The target is the methionine-rich PixA inclusion body protein from Xenorhabdus szentirmaii.

Target sequence: MRNIDIMLAVKAEDIMKDFGKLSKDVNKPVLIHPTLLNRKYLRLLPEDDRVVCVDDELTLSIKANLGDVIRLNVRSLNHETTYSPALVKMEPMNLLKDNLVSMVSLPSVENVMRPVATVDMRNTVDIDINTIKDYHWKVSVNELPSIDRINTMYYRSTIAIYRDKLLMGYIAVETGLILENDVVL

Starting binder sequence: PDQEDLDYLAREFDKAADLILARGLLTRRNYILASTAFYSYEHLAGPDNVAREMRRAYERVEDAARRA

Here is the predicted structure of the unmutated complex.
Amino acid sequence: MRNIDIMLAVKAEDIMKDFGKLSKDVNKPVLIHPTLLNRKYLRLLPEDDRVVCVDDELTLSIKANLGDVIRLNVRSLNHETTYSPALVKMEPMNLLKDNLVSMVSLPSVENVMRPVATVDMRNTVDIDINTIKDYHWKVSVNELPSIDRINTMYYRSTIAIYRDKLLMGYIAVETGLILENDVVL
Amino acid sequence: PDQEDLDYLAREFDKAADLILARGLLTRRNYILASTAFYSYEHLAGPDNVAREMRRAYERVEDAARRA
């Protein structure tokens, strides 16, 4: 089992500035066009050479093995700390109702404990490590495609934007995922 | 709203809608591109500022998706 980590870095302040009032209904988020997102509001940051953004910039092609875990978290990209984005829902999309089994598990949340460094000395850097409760979303690779079967799986990811503890509303992005077999024989 | 963004979204919508309506290429990718371009445009411009032709084209995209 290998972990494949991806960060969604979100410019939450810029979203709030340009989109204004957001929907507070998690089931009716404000949809943001994927290519506009990549230009202004969101960066997919795969720090793994097994992950490649393809043509539409919001489709990821991932070289994977059975049992690999793709982990996704959301962080603010803006220097400003006024707004906090959080990935609150990740759901498969289908244009037609079908019962086709995805090559990955249904997206799920995993709680983690994360060490965070802080500084509390005024004239020197004195690092204090605090552990906070955090989370990420994950999917597990259950199936790999054969060489002549290409299937793009689409997801809607709903992101809440908070100002401090106040929910400002929801946006959504809709992205694709392609798996490639990483096994070399 | 930035007029450059609105113009960009309108062009992206026109491209995706043309693939679907004129070329018959109703794929999940093309539908996502059309629907998200339309709704981003509508949110930024305001519902009353969406051109009649753009709204009609999107209604045709939605009709095509329902029939699929």
């Amino acid at each position: 089992m290998r972990n494949i980590d991806i960060m969604l870095a979100v410019k939450a302040e810029d979203i709030m500035k340009d989109f204004g009032k957001l929907s507070k209904d998690v089931n009716k988020p404000v949809l943001i066009h994927p290519t506009l997102l990549n230009r202004k509001y969101l960066r997919l940051l795969p720090e793994d050479d097994r992950v490649v953004c393809v043509d539409d910039e919001l489709t990821l092609s991932i070289k994977a093995n059975l049992g690999d875990v793709i982990r996704l978290n959301v962080r603010s990209l803006n220097h400003e700390t006024t707004y906090s984005p959080a990935l609150v829902k990740m759901e498969p999309m289908n244009l037609l109702k079908d019962n086709l089994v995805s090559m990955v598990s249904l997206p799920s949340v995993e709680n983690v404990m994360r060490p965070v460094a802080t500084v509390d000395m005024r004239n020197t850097v004195d690092i204090d490590i605090n552990t906070i409760k955090d989370y990420h979303w994950k999917v597990s690779v259950n199936e790999l495609p054969s060489i002549d079967r290409i299937n793009t799986m689409y997801y809607r990811s709903t992101i809440a934007i908070y100002r401090d503890k106040l929910l400002m509303g929801y946006i959504a992005v809709e992205t694709g995922l392609i798996l490639e077999n990483d096994v070399v024989l | 709203p930035d007029q450059e963004d609105l113009d960009y979204l309108a062009r992206e919508f026109d491209k995706a809608a043309d693939l679907i309506l004129a070329r018959g290429l109703l794929t999940r990718r093309n539908y996502i591109l059309a629907s998200t371009a339309f709704y981003s445009y509508e949110h930024l411009a305001g519902p009353d500022n969406v051109a009649r032709e753009m709204r009609r084209a999107y209604e045709r995209v939605e009709d095509a998706a329902r029939r699929a």

Every structure and binding outcome here is a computed prediction, and none comes from an experiment.

## Trial 1: R28M

Q: Binder R28, on helix 2, rests against target L95 and Y154 and forms a salt bridge with D98. If I order R28M, should I expect better or worse binding?

A: Better; predicted binding improves, and this variant becomes the incumbent. M28 contacts target M93, N94 and Y154, suggesting that a flexible, nonpolar side chain is worth more here than the salt bridge.

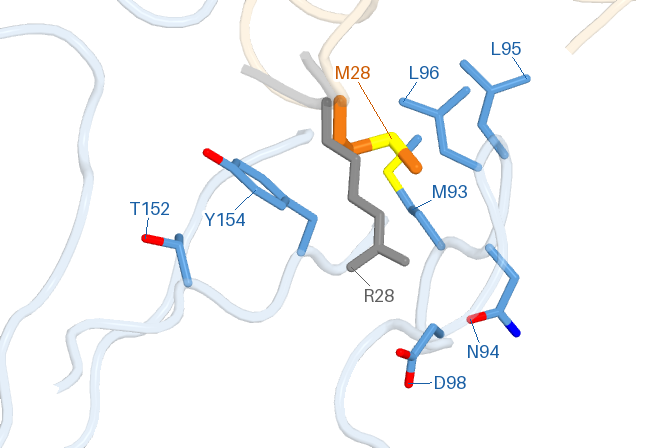
R28M near target M93, N94, L95, D98 and Y154, with the old side chain gray, the new one orange and target residues blue. Only one of the repeated predictions is pictured each time, with dashes for its possible hydrogen bonds; the description keeps to bonds found in a majority of the models.

## Trial 2: Y8F

Q: On helix 1, binder Y8 lies against target T35 and R39 and hydrogen-bonds to T35. Is Y8F better, worse or a tie?

A: Far worse in the prediction, with no reliable binding pose. Phenylalanine lacks tyrosine's hydroxyl, whose hydrogen bond may matter in this version of the binder.

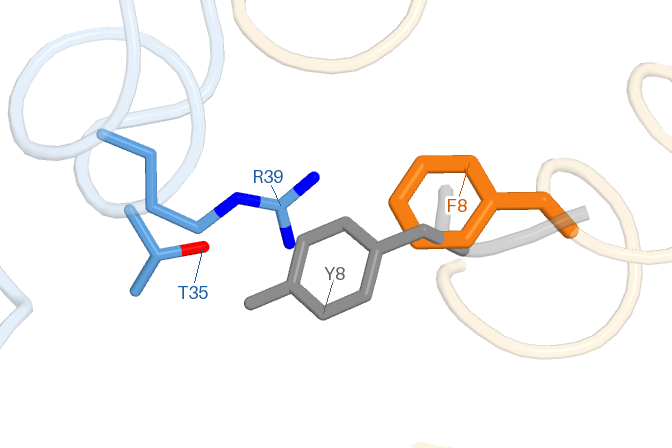
Y8F overlaid on the earlier pose, beside target T35 and R39.

## Trial 3: Y31F

Q: Binder Y31, on helix 2, touches target L95. Would Y31F bind less well than the incumbent?

A: Yes, it is predicted to bind far less well, and its placement is uncertain. The ring is retained, so the L95 contact doesn't explain the loss.

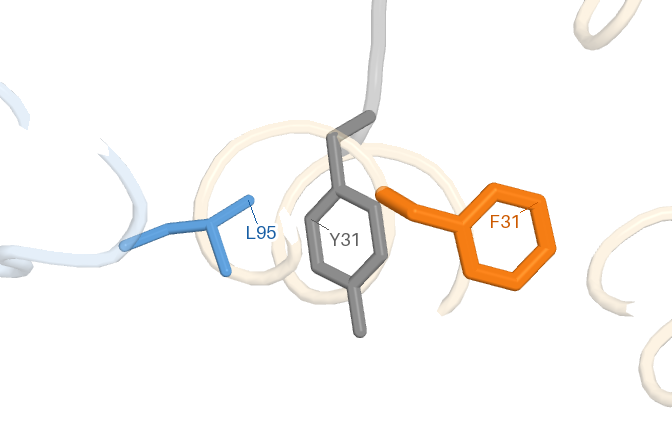
Y31F overlaid on the earlier pose, beside target L95.

## Trial 4: L44Y

Q: Binder L44, on helix 2, sits against target F19. What does L44Y do to binding?

A: Predicted binding becomes much weaker, and no convincing pose emerges. Tyrosine may be too bulky or too polar for this hydrophobic spot.

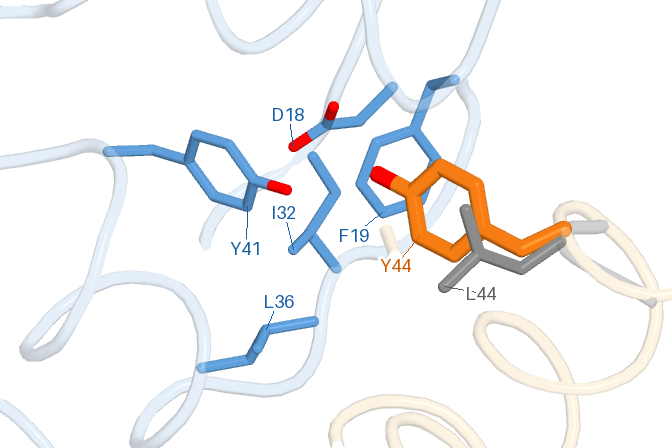
L44Y on the earlier pose, near target F19, I32 and L36.

## Trial 5: D5Y

Q: Binder D5, on helix 1, forms salt bridges with target R39 and K40 but sits near the like-charged D18. Is D5Y a better or worse variant to order?

A: Worse; computed binding drops. Y5 meets target N38, K40 and Y41, while binder Y8, L9 and E12 lose packing. Binder D2 picks up a salt bridge to target K40, apparently too little compensation.

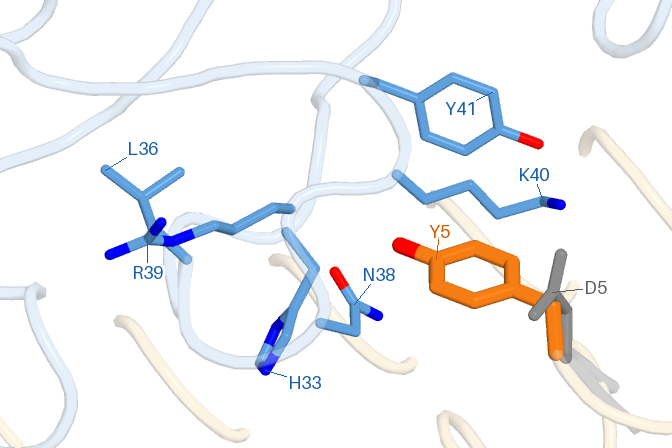
D5Y among target N38, R39, K40 and Y41.

## Trial 6: S40T and H43R

Q: On helix 2, binder S40 hydrogen-bonds to the target backbone at L31 and H33. Binder H43 does likewise at F19 and K21, and touches target F19 and V30. How would you tag S40T plus H43R: better, worse or tie?

A: Worse, as modelled. The backbone bonds survive and T40 adds contact with target F19, but binder Y39 loses target L31. This pair alone can't tell us which mutation is responsible.

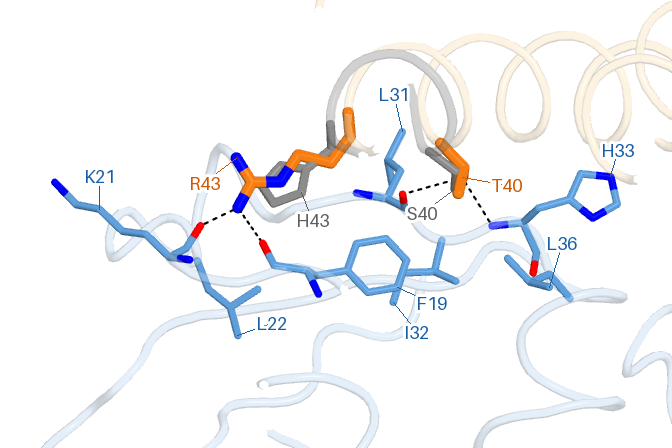
S40T and H43R with target F19, K21, L31 and H33.

## Trial 7: Y8F and S40T

Q: Binder Y8 hydrogen-bonds to target T35 and leans on R39, while binder S40 holds the backbone of target L31 and H33. Would Y8F with S40T bind less well than the incumbent?

A: No, it is predicted to bind better, and both mutations join R28M in the incumbent. F8 contacts target H33, T35 and R39. T40 keeps the backbone bonds and adds packing against target F19 and I32.

Y8F fares badly without S40T, so threonine's extra methyl group may anchor the binder well enough to make the tyrosine hydroxyl dispensable. How S40T would fare alone is unknown.

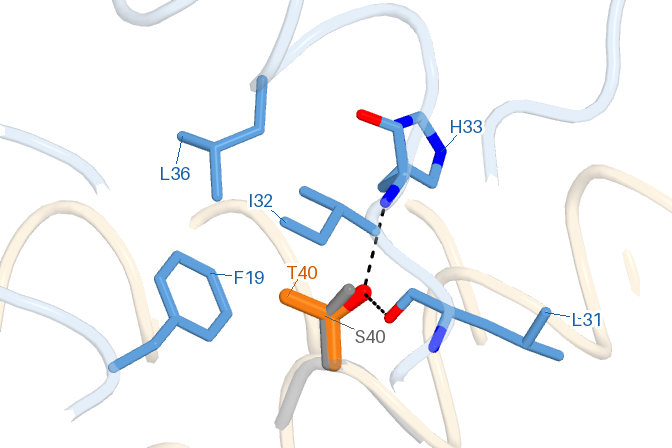
S40T with target F19, L31, I32 and H33.

## Trial 8: H43R

Q: Binder H43 still bonds to the backbone of target F19 and K21 and nestles against F19 and V30. What consequence does H43R have by itself?

A: Modelled binding becomes much weaker. R43 keeps those contacts, but binder L26, R29 and Y39 lose their packing with target L96, Y154 and L31, respectively. The longer side chain may subtly unseat the rest of the interface.

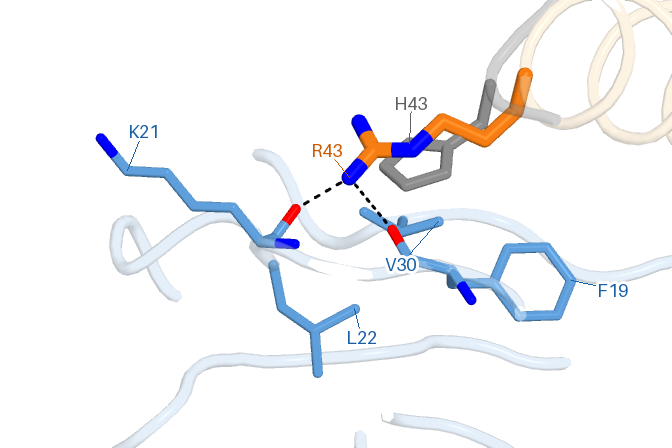
H43R beside target F19, K21, L22 and V30.

## Trial 9: R29K

Q: Binder R29, on helix 2, forms a salt bridge with target E57 and touches Y154. Suppose I order R29K: is binding better or worse?

A: Neither; the prediction is about the same, so the incumbent keeps R29. Lysine preserves both interactions, suggesting that either long, positive side chain will do.

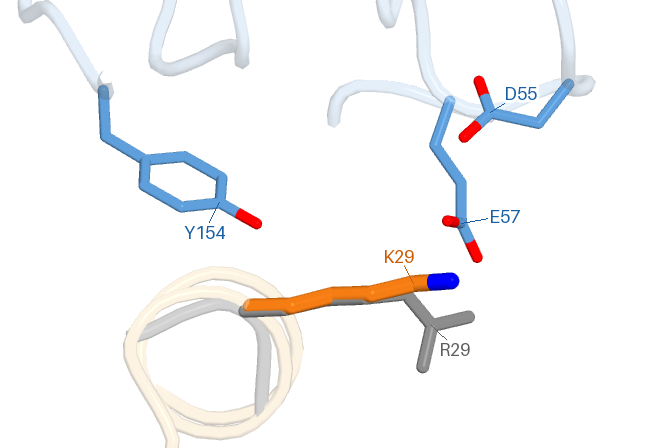
R29K with target D55, E57 and Y154.

## Trial 10: T27V

Q: Binder T27, in the loop before helix 2, only grazes target L96. Is T27V better, worse or a tie?

A: Far worse by prediction, with no dependable pose. So slight a contact can't explain that. Perhaps threonine's hydroxyl stabilizes the start of the helix, which valine cannot do.

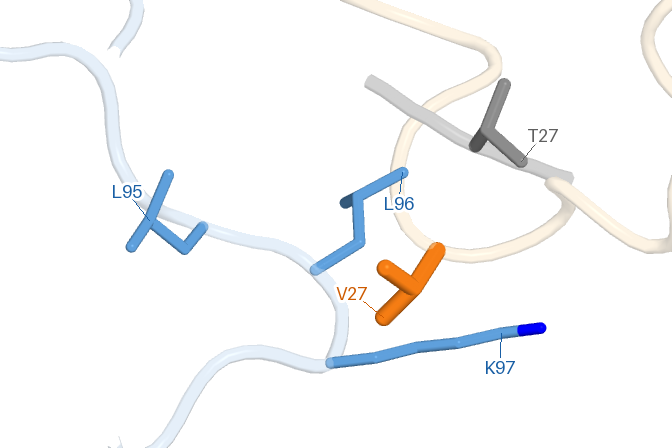
T27V on the earlier pose, near target L95, L96 and K97.

## Trial 11: L9Y and R29V

Q: Binder L9, on helix 1, contacts target H33, and binder R29 engages target E57 and Y154. Would L9Y with R29V bind less well?

A: Yes, predicted binding is far poorer, and the binder can't be placed reliably. Valine cannot make the salt bridge and tyrosine may crowd target H33, but their effects can't be separated.

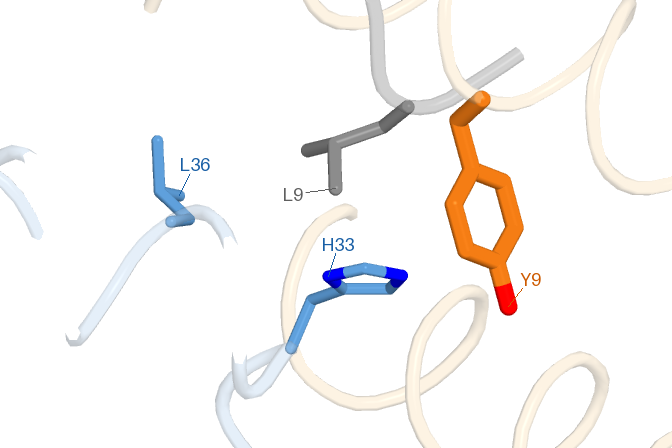
L9Y overlaid on the earlier pose, with target H33 and L36.

## Trial 12: R29I and H43L

Q: Binder R29 pairs with target E57, and binder H43 bonds to the backbone of target F19 and K21. What happens with R29I plus H43L?

A: Computed binding becomes much weaker, with no credible pose. Both mutations remove groups that make polar interactions, and either loss could be to blame.

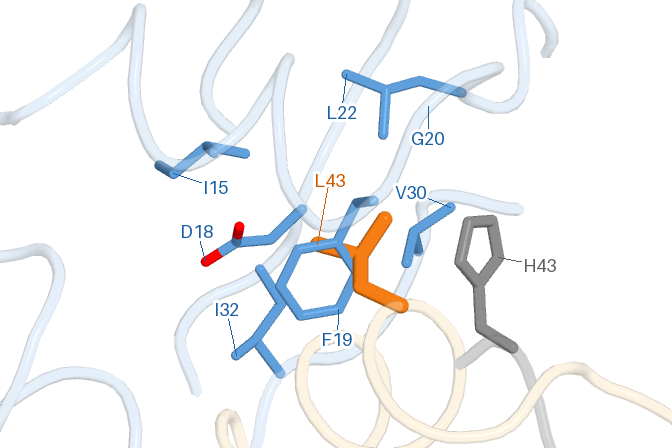
H43L on the earlier pose, near target F19, G20 and V30.

## Trial 13: E12F and L33T

Q: Binder E12, on helix 1, touches target H33, while binder L33, on helix 2, meets target P34 and E57. Would ordering E12F plus L33T get me a better or worse binder?

A: Much worse; predicted binding falls sharply. F12 contacts target H33 and T35, and T33 trades its packing for a hydrogen bond to target E57. Among other changes, binder F8 loses target H33 and binder H43 loses its bond to target K21. The losses seem to outweigh the gains, though neither mutation can be singled out.

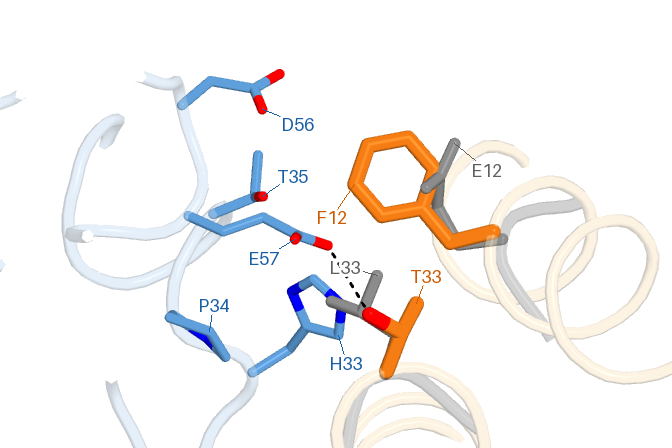
E12F and L33T with target H33, P34, T35 and E57.

## Trial 14: D5E

Q: In the incumbent, binder D5 touches target L36 and forms a salt bridge with K40. Which tag fits D5E: better, worse or tie?

A: Worse, by a wide predicted margin. The pose shifts, E5 makes no lasting target contact, and binder L26 and M28 come away from target L96. The charge is unchanged, so side-chain length probably matters.

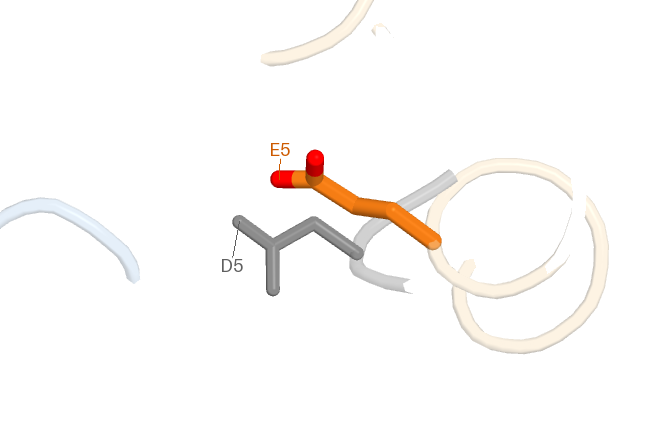
D5E, with the old binder overlaid on the new pose.

## Trial 15: L33V

Q: Binder L33 rests against target P34 and E57. Would L33V bind less well than the incumbent?

A: Yes, far less well in the prediction, which yields no trustworthy pose. Valine is shorter and less comfortable in a helix, so it may fail to supply leucine's packing.

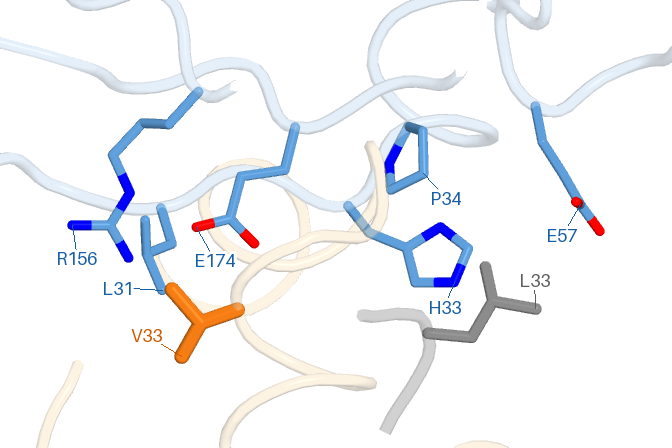
L33V on the earlier pose, near target H33, P34 and E57.

## Trial 16: L9W and H43Y

Q: Binder L9 touches target H33, and binder H43 engages target F19, K21 and V30. What is the effect of L9W with H43Y?

A: Binding is expected to become much weaker, and the pose is unresolved. Both replacements are larger, so crowding at either site is plausible.

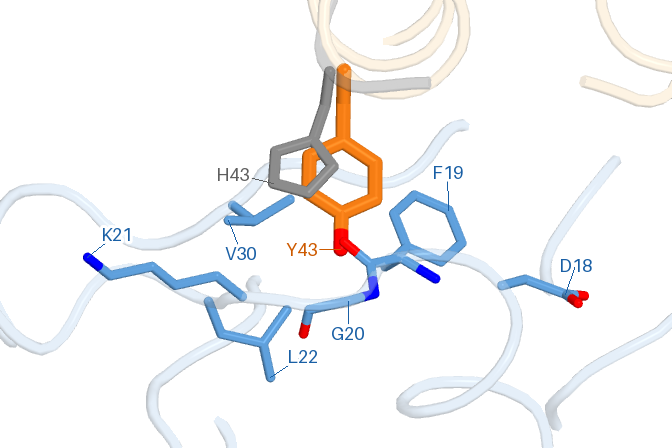
H43Y overlaid on the earlier pose, with target F19, K21 and V30.

## Trial 17: A37M and T40I

Q: On helix 2, binder A37 just brushes target H33. Binder T40 contacts target F19 and I32 and bonds to the backbone of L31 and H33. If I order A37M plus T40I, is binding better or worse?

A: Far worse as computed, with no clear pose. Isoleucine lacks the hydroxyl for those bonds and methionine may not fit, so either could be the cause.

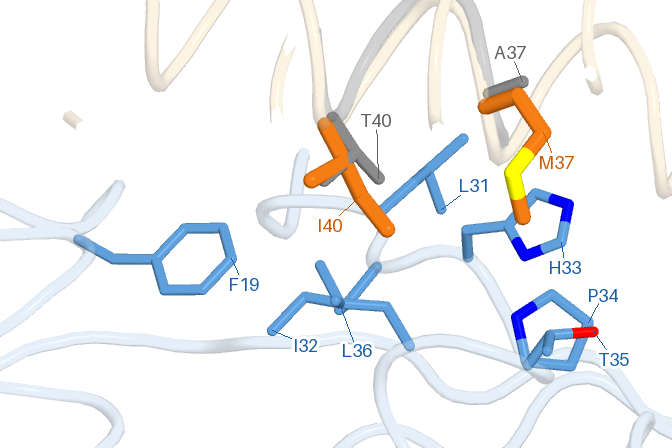
A37M and T40I on the earlier pose, with target F19, L31, I32 and H33.

## What this target wants

The best design carries R28M, Y8F and S40T, and is predicted to bind far better than the start.

Final sequence: PDQEDLDFLAREFDKAADLILARGLLTMRNYILASTAFYTYEHLAGPDNVAREMRRAYERVEDAARRA

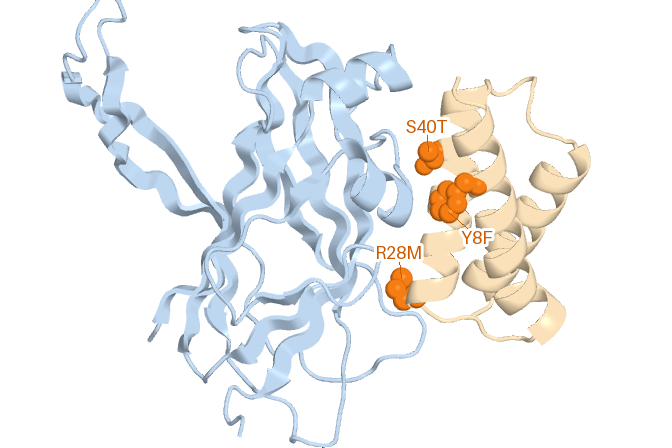
The final complex, with the target pale blue, the binder pale orange and the side chains that differ from the start as orange spheres.

The predictions favor a binder whose helix 2 combines nonpolar packing with hydrogen bonds to the target backbone. Binder position 40 suits threonine, which bonds to target L31 and H33 while touching F19 and I32. Position 43 favors histidine, even over an arginine with the same contacts, and position 44 favors leucine against target F19. Earlier in the helix, the preferences are methionine at 28 for the patch around target M93 and Y154, arginine or lysine at 29 for target E57, and leucine at 33 for target P34.

On helix 1, the predictions favor a short, acidic aspartate at 5 facing target K40, and phenylalanine at 8 against target H33, T35 and R39, provided binder T40 accompanies it.

They discourage larger side chains at binder positions 5, 43 and 44, shorter branched ones at 33, and removing the hydroxyl from T27 or Y31, even though those two make little contact with the target.